# A nanobody against a Shewanella DUF3630 protein

A phenylalanine on a helix marked the binding site on this target, a DUF3630 domain-containing protein from Shewanella. Around it lay other nonpolar side chains, several acidic residues and a strand. All structures and binding effects described here came from computation, and none was measured.

Target sequence: MKLLSAKLDPAALSIVIQAEVDFEQFEQFAEPLAAALDCDIRERQWGADRHQWLLNFEGSPLWLHYEFYGDICWISTDSANELDVLAFLLTLLAPHIQTA

Starting nanobody (VHH): QWQLVESGGGLVQAGGSLRLSCTASGFTISSFLLGWYRQTAGNEREWVALILSSGRTFYADSVKGRFTISRDNAKNTVYLQMNSLKPEDTAVYYCTAFDVSRYEVGGQYWGQGTPVTVSS

This is the structural model for those sequences.
């Protein structure tokens, strides 16, 4: 997959991602993304207008979110103690960022 | 001008050990995420070991139990102790530092790399 951007938002405990995502074939985006983050996929949940996948990085749970109508994608953690994990994961995305 | 300089690479027999060092100049490492990556021929650069400013460490599965990352903030240096080396560990090893206070990719510093060859 190719990303347009990825940025850490510390207040939201999230990496905010811009990318072309096919909602109906979300796994074509999400599976390569999880592999790039060196994460295991633990759960795959979806509804009419969103996907929520539970990922695991070395024991740290992370949620991959996509909302169709807002066309927004982010990876979140439940704890401020995991913010450094998000910062590291952002470095793993660097080879996948499309340069303008 | 900032710089990261690796040293300690070379040729070693399988089962041997090496200690890589990386010293920063032009900035202080104390608040940075530090790490080692490696690149084998024909492949993308892959992470090997990371150490956070808090001292928390992470290792790739392929090196767990054999490699140890450490930092000495007073010497502005990060280390990678590599034990029980295998021919599969043959790669160019890169030191990296990332300023976690930046919100975007591109706040990362890289060294020039130090080659490691493990012969059977």
């Amino acid at each position: 997959m190719k990303l347009l951007s990825a940025k850490l938002d510390p207040a939201a405990l999230s990496i905010v991602i811009q990318a072309e995502v096919d909602f109906e074939q979300f796994e074509q985006f999400a599976e390569p993304l999880a592999a790039a983050l060196d994460c295991d996929i633990r759960e795959r949940q979806w509804g009419a207008d969103r996907h929520q996948w539970l990922l695991n990085f070395e024991g740290s749970p992370l949620w991959l979110h996509y909302e169709f109508y807002g066309d927004i994608c982010w990876i979140s953690t439940d704890s401020a103690n995991e913010l450094d994990v998000l910062a590291f994961l952002l470095t793993l995305l660097a080879p996948h960022i499309q340069t303008a | 001008q900032w710089q990261l300089v690796e040293s300690g690479g070379g040729l070693v027999q399988a089962g041997g050990s090496l200690r890589l060092s990386c010293t920063a100049s032009g900035f202080t490492i104390s608040s940075f995420l530090l790490g080692w990556y490696r690149q084998t021929a024909g492949n993308e650069r892959e992470w090997v070991a990371l150490i956070l400013s808090s001292g928390r460490t992470f290792y790739a599965d392929s090196v767990k139990g054999r490699f140890t990352i450490s930092r000495d903030n007073a010497k502005n240096t990060v280390y990678l102790q590599m034990n029980s080396l295998k021919p599969e560990d043959t790669a160019v090893y890169y030191c990296t530092a990332f300023d976690v206070s930046r919100y975007e990719v591109g706040g990362q510093y890289w060294g020039q790399g130090t080659p490691v060859t493990v012969s059977s």

Residues were numbered sequentially along each chain, without an antibody numbering scheme. Every mutation was in the nanobody, and each mutant was compared with its parent, the best design up to that point.

## The binding loops across helix and strand

The first mutant was p.Leu33Ile/p.Ser53Thr/p.Arg102Ser. Leu33 in CDR1 had rested against target Phe88, while Ser53 in CDR2 and Arg102 in CDR3 had no lasting partners. Predicted binding was stronger, and this became the parent. Ile33 now lay against target Asp84, Thr53 grazed the same residue, and Ser102 remained free. Elsewhere, binder Phe58 reached target Val85, and binder Gln108 left target Thr91. A better fit near the start of the helix may have helped, but this comparison could not separate the mutations.

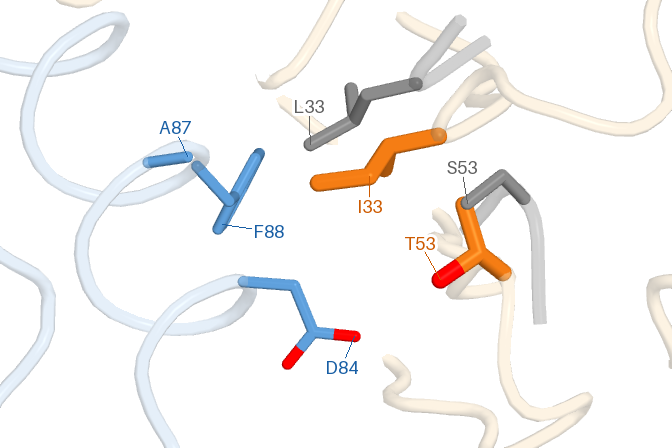
The p.Leu33Ile/p.Ser53Thr mutations beside target Asp84, Ala87 and Phe88, with old side chains gray, new ones orange and target residues blue. Each close-up shows one of several predicted models, with close polar atoms joined by dashes; a bond that most other predictions lack is treated as absent in the text.

In p.Arg56Ala/p.Tyr103Asn, the CDR2 arginine had formed a salt bridge with target Glu82 and a hydrogen bond with target Ser60. The CDR3 tyrosine had leaned on target Leu8 and Pro10, with a backbone hydrogen bond to that leucine's main chain. Predicted binding was much weaker, and the parent stayed. The mutant could not be placed reliably on the target. Alanine cannot make a salt bridge and asparagine offers little nonpolar surface, so either loss may have mattered.

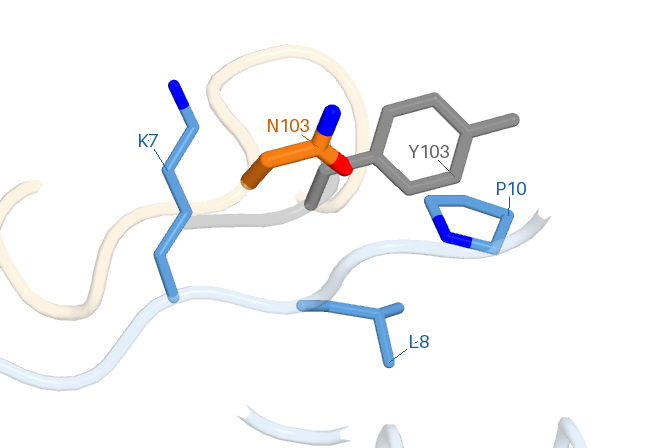
The p.Tyr103Asn mutation near target Lys7, Leu8 and Pro10.

The mutant p.Ile33Tyr/p.Tyr103Gln replaced the same tyrosine along with the isoleucine that touched target Asp84. It scored far below the parent and was dropped. No dependable binding arrangement emerged, so crowding by the larger Tyr33 and a poor match between polar Gln103 and the nonpolar patch remained conjectures.

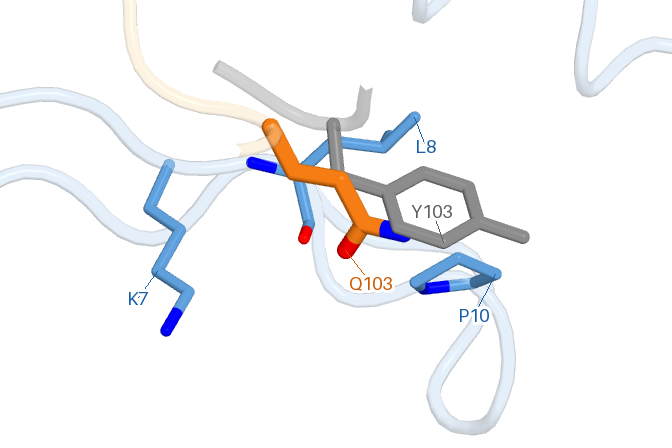
The p.Tyr103Gln mutation with target Lys7, Leu8 and Pro10.

Next, p.Arg56Gly/p.Phe98Asn changed the partner of target Ser60 and Glu82, and a CDR3 ring that lay on target Thr91. The predicted effect was strongly negative, leaving the parent in place. The modelled complex was too uncertain to give contacts. Losing a charge pair, loosening CDR2 with glycine and removing cover from the helix were all plausible causes.

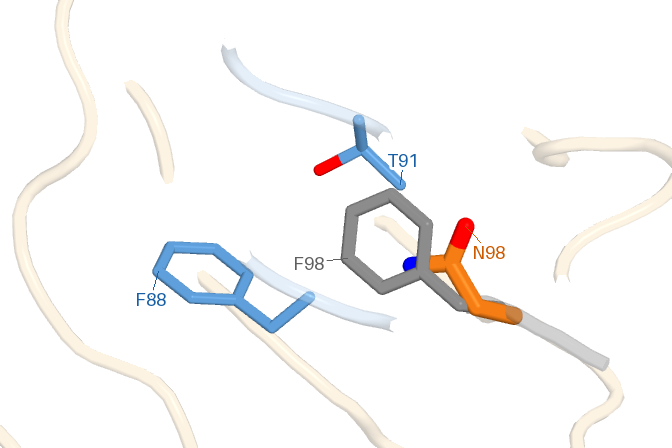
The p.Phe98Asn mutation, overlaid on the parent's pose, beside target Phe88 and Thr91.

Both mutations in p.Phe98His/p.Tyr103Thr fell in CDR3, at the rings touching target Thr91 and target Leu8 and Pro10, respectively. Predicted binding improved, and both were carried forward. His98 met target Ala87 as well as Thr91. Thr103 kept the backbone hydrogen bond and the tyrosine's partners, and added target Lys7. Binder Val105 also reached target Ile97, and binder Gln108 returned to target Thr91.

An aromatic ring was therefore dispensable at position 103. Unlike asparagine or glutamine, threonine is beta-branched and has a methyl group, which may have suited both an extended backbone and the nonpolar patch. Its contribution was not separated from that of His98.

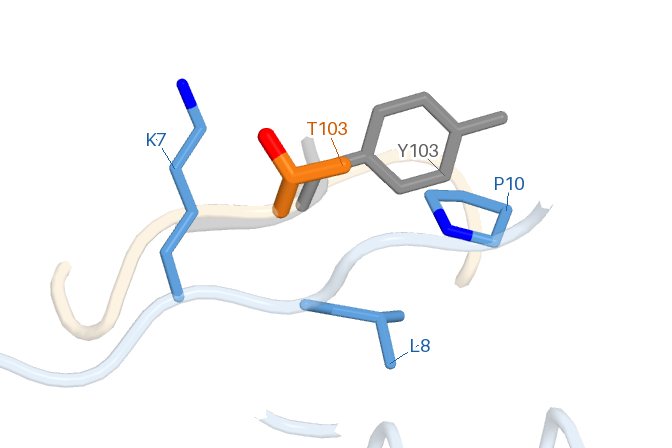
The p.Tyr103Thr mutation beside target Lys7, Leu8 and Pro10.

With p.His98Phe/p.Ser102Tyr, the histidine on target Ala87 and Thr91 reverted, and a serine that brushed target Leu8 became aromatic. This mutant scored below the parent and was set aside. Phe98 contacted target Phe88 and Thr91, Tyr102 found no stable partner, and binder Ile33 lost its contact with target Phe88. Packing along the helix may have been disturbed, though either mutation could have been responsible.

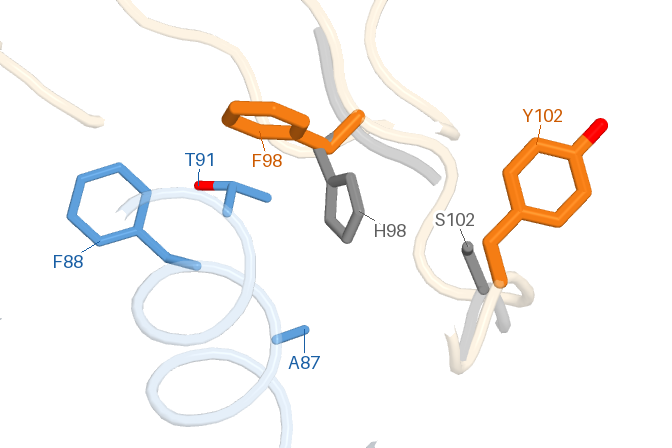
The p.His98Phe/p.Ser102Tyr mutations with target Ala87, Phe88 and Thr91.

## CDR2 and the start of the helix

In p.Leu50Asn/p.Leu52Tyr/p.Arg56Leu, the original Leu50 had touched target Phe88, Leu52 had touched target Asp84, and Arg56 had held target Ser60 and Glu82. Predicted binding was greatly reduced, so the parent was retained. No trustworthy placement was found. A polar amide beside the target's ring, an added hydroxyl and a missing positive charge could each have contributed.

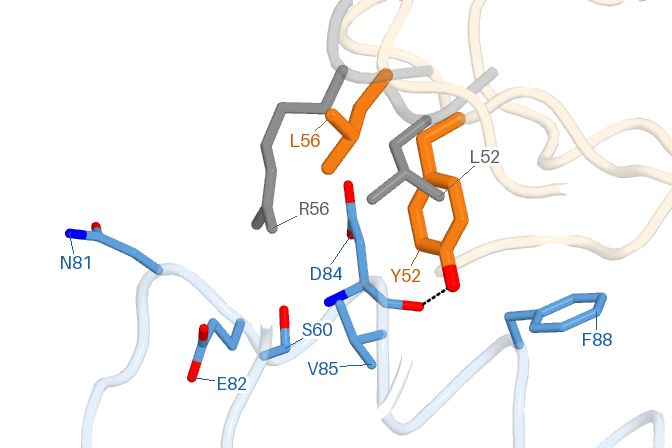
The p.Leu52Tyr/p.Arg56Leu mutations among target Ser60, Glu82, Asp84, Val85 and Phe88.

The single mutation p.Leu52Phe enlarged the side chain lying on target Asp84. Its predicted effect was positive, and it entered the parent. Phe52 spanned target Asp84, Val85 and Phe88, while binder Phe58 gave up its contact with that valine. Binder His98 gained a hydrogen bond to the backbone of target Ala87. The broad nonpolar ring probably covered this stretch of helix more fully than leucine had.

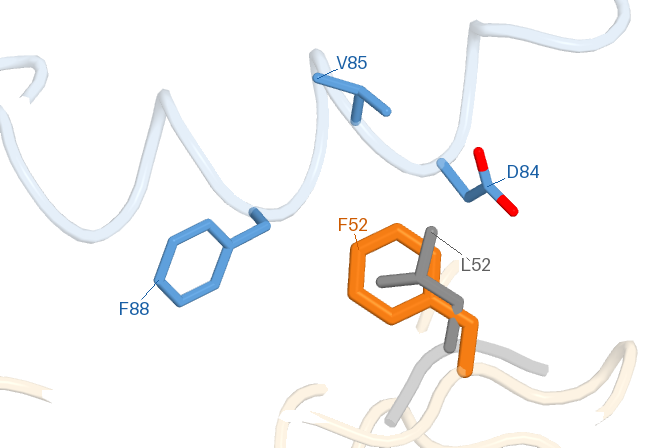
The p.Leu52Phe mutation against target Asp84, Val85 and Phe88.

## CDR3 between the strand and the helix end

The mutant p.Ser54Gly/p.Val105Pro altered a CDR2 serine that skimmed target Asp84 and a CDR3 valine lying among target Ala6, Leu90, Ala94 and Ile97. It scored above the parent and replaced it. Gly54 had no persistent contact, and Pro105 kept only target Leu90 and Ala94, so contacts did not explain the gain. Proline might have steadied CDR3, or glycine might have eased a turn in CDR2.

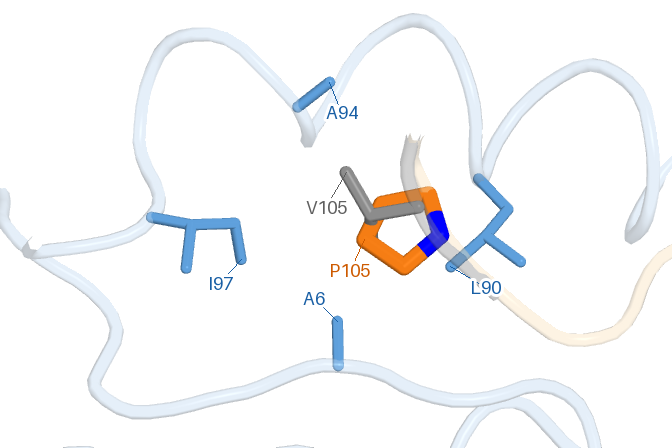
The p.Val105Pro mutation with target Ala6, Leu90, Ala94 and Ile97.

Adjacent CDR3 residues changed in p.Glu104Trp/p.Pro105Leu. The glutamate had made a salt bridge with target Lys7, and the proline had rested on target Leu90 and Ala94. Predicted binding was far weaker, and neither mutation was kept. Trp104 only grazed target Leu90, whereas Leu105 retained the proline's partners and added target Ile97. The lost charge pair or a more flexible loop presumably outweighed the extra packing.

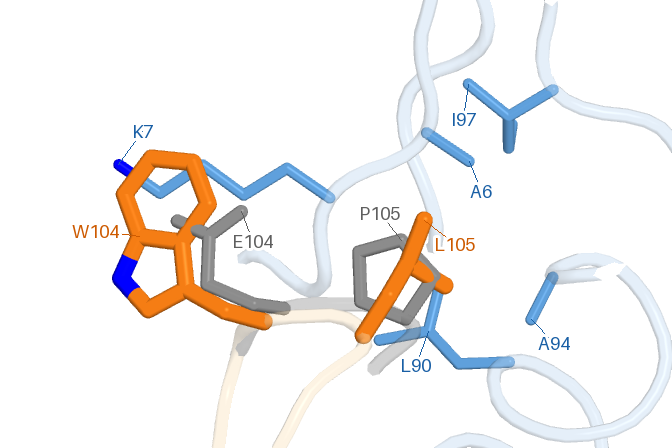
The p.Glu104Trp/p.Pro105Leu mutations near target Ala6, Lys7, Leu90, Ala94 and Ile97.

The reversion p.Ser102Arg replaced a serine in faint contact with target Leu8 and Leu90. Predicted binding was reduced, and serine stayed. Arginine touched the same residues just as lightly, and binder Pro105 gained target Ala6 and Ile97, so the contacts offered no clear cause. A long cation may have been unwelcome in a loop that passed target Lys7.

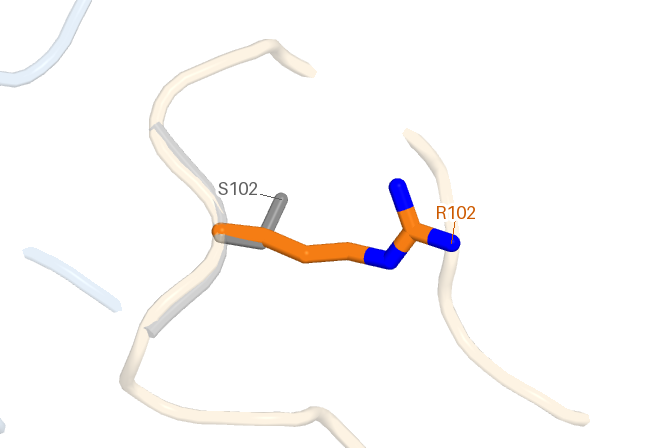
The p.Ser102Arg mutation, with no target residue near enough to be drawn.

In p.Pro105Asp, an acidic side chain replaced the ring on target Leu90 and Ala94. The predicted effect was negative, and the parent stood. Asp105 made no sustained contact, and the salt bridge between binder Glu104 and target Lys7 disappeared. A carboxylate is costly to bury against nonpolar residues, and its withdrawal probably displaced its neighbor too.

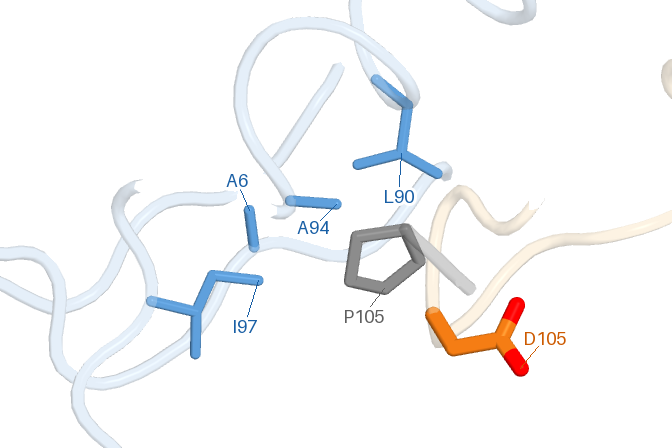
The p.Pro105Asp mutation beside target Ala6, Leu90, Ala94 and Ile97.

## The helix face and its borders

The mutant p.Phe52Tyr/p.Phe58Leu changed two CDR2 rings, the former on target Asp84, Val85 and Phe88, the latter on target Phe57 and Glu58. It scored far below the parent and was discarded. Leu58 kept the same partners, and Tyr52 still met target Asp84 and Val85, but neither Tyr52 nor binder Ile33 now lay against target Phe88. The hydroxyl may have shifted this cluster, although thinner packing by Leu58 could also have counted.

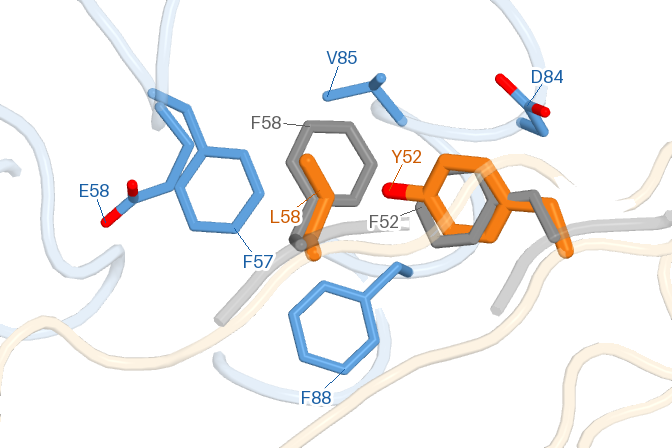
The p.Phe52Tyr/p.Phe58Leu mutations with target Phe57, Glu58, Asp84, Val85 and Phe88.

In CDR1, p.Ile33Leu restored the starting residue where isoleucine had bridged target Asp84 and Phe88. Predicted binding was weaker, so isoleucine remained. Leu33 touched only target Phe88, while binder Pro105 picked up target Ile97. Because these side chains are isomers, shape was the likely reason: branching nearer the backbone seemed to let isoleucine reach more of the helix.

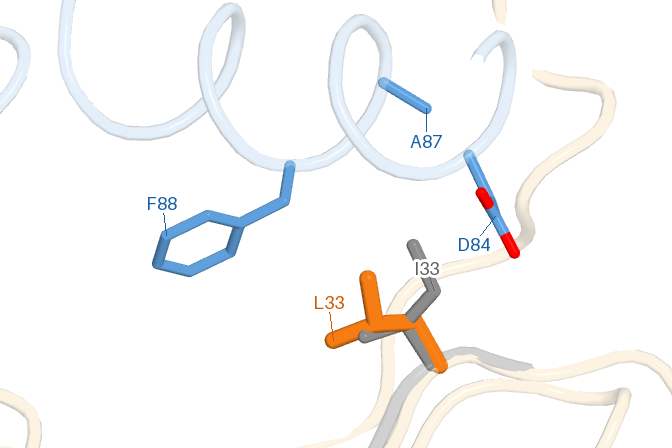
The p.Ile33Leu mutation beside target Asp84, Ala87 and Phe88.

The mutation p.Val100Tyr enlarged a CDR3 residue that lightly touched target Asp84 and Ala87. The mutant scored below the parent and was not adopted. Tyr100 merely brushed those residues and target Leu8, and binder Pro105 gained target Ile97. These contacts did not account for the decline, though the ring apparently found no pocket to fill.

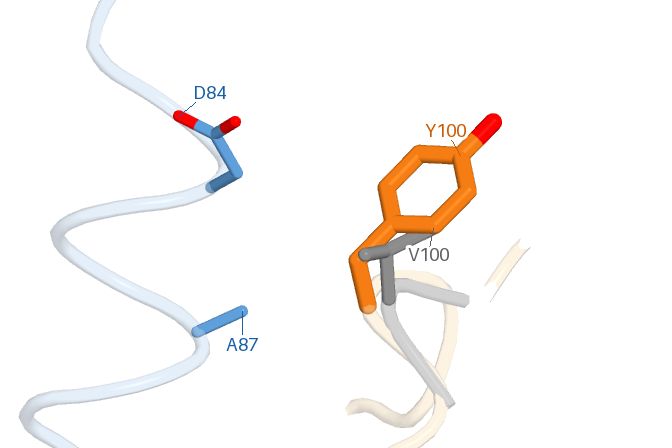
The p.Val100Tyr mutation near target Asp84 and Ala87.

With p.Phe52Leu/p.Thr103Ser, smaller residues replaced the ring on target Asp84, Val85 and Phe88 and the threonine on target Lys7, Leu8 and Pro10. Predicted binding was sharply reduced, and the parent was kept. Leu52 held only target Asp84, though binder Phe58 regained target Val85. Ser103 retained only its packing and backbone hydrogen bond with target Leu8. Leucine had already scored below phenylalanine at position 52, and losing threonine's methyl group probably added to the cost.

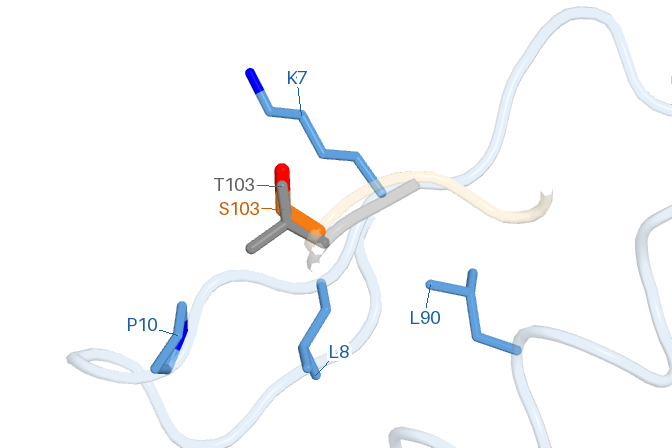
The p.Thr103Ser mutation with target Lys7, Leu8, Pro10 and Leu90.

The mutant p.Leu50Val/p.Gln108His changed the CDR2 leucine on target Phe88 and the CDR3 glutamine on target Thr91. Its predicted effect was negative, and it was not carried forward. Both new residues kept those partners, but binder Trp47 in the framework lost contact with target Glu58. The shorter valine may have fitted less snugly, although the histidine could not be excluded as the cause.

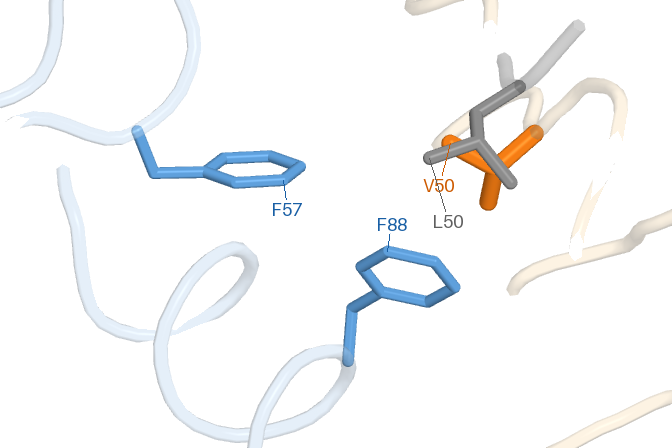
The p.Leu50Val mutation beside target Phe57 and Phe88.

## The whole interface

The best design was p.Leu33Ile/p.Leu52Phe/p.Ser53Thr/p.Ser54Gly/p.Phe98His/p.Arg102Ser/p.Tyr103Thr/p.Val105Pro. Its predicted binding was far stronger than that of the starting nanobody, and its interface was modelled with confidence.

Final sequence: QWQLVESGGGLVQAGGSLRLSCTASGFTISSFILGWYRQTAGNEREWVALIFTGGRTFYADSVKGRFTISRDNAKNTVYLQMNSLKPEDTAVYYCTAHDVSSTEPGGQYWGQGTPVTVSS

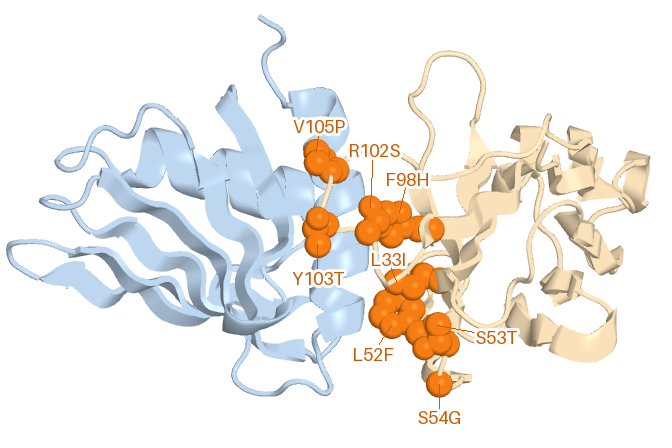
The final complex, with the target pale blue, the binder pale orange and side chains that differ from the start as orange spheres.

The predictions favored a closely fitted nonpolar cluster around target Phe88, with beta-branched Ile33, Leu50 and aromatic Phe52 from the binder. Along the same helix, binder Thr53 hydrogen-bonded to target Asp84, and binder His98 and Gln108 covered target Thr91. To one side, the binder's Trp47 and Phe58 rings lay on target Phe57 and Glu58. In CDR3, the favored designs had a small serine at 102, threonine at 103 pairing through its backbone with target Leu8, and nonpolar proline at 105 against target Leu90 and Ala94.

Complementary charges bordered this core, pairing binder Arg56, Lys64 and Glu104 with target Glu82, Glu58 and Lys7, respectively. Every mutant lacking Arg56 or Glu104 had much weaker predicted binding, although each carried other mutations too. The predictions thus favored keeping those charges and the cover over target Phe88, while avoiding bulky residues at binder positions 100 and 102 and an acidic one at 105.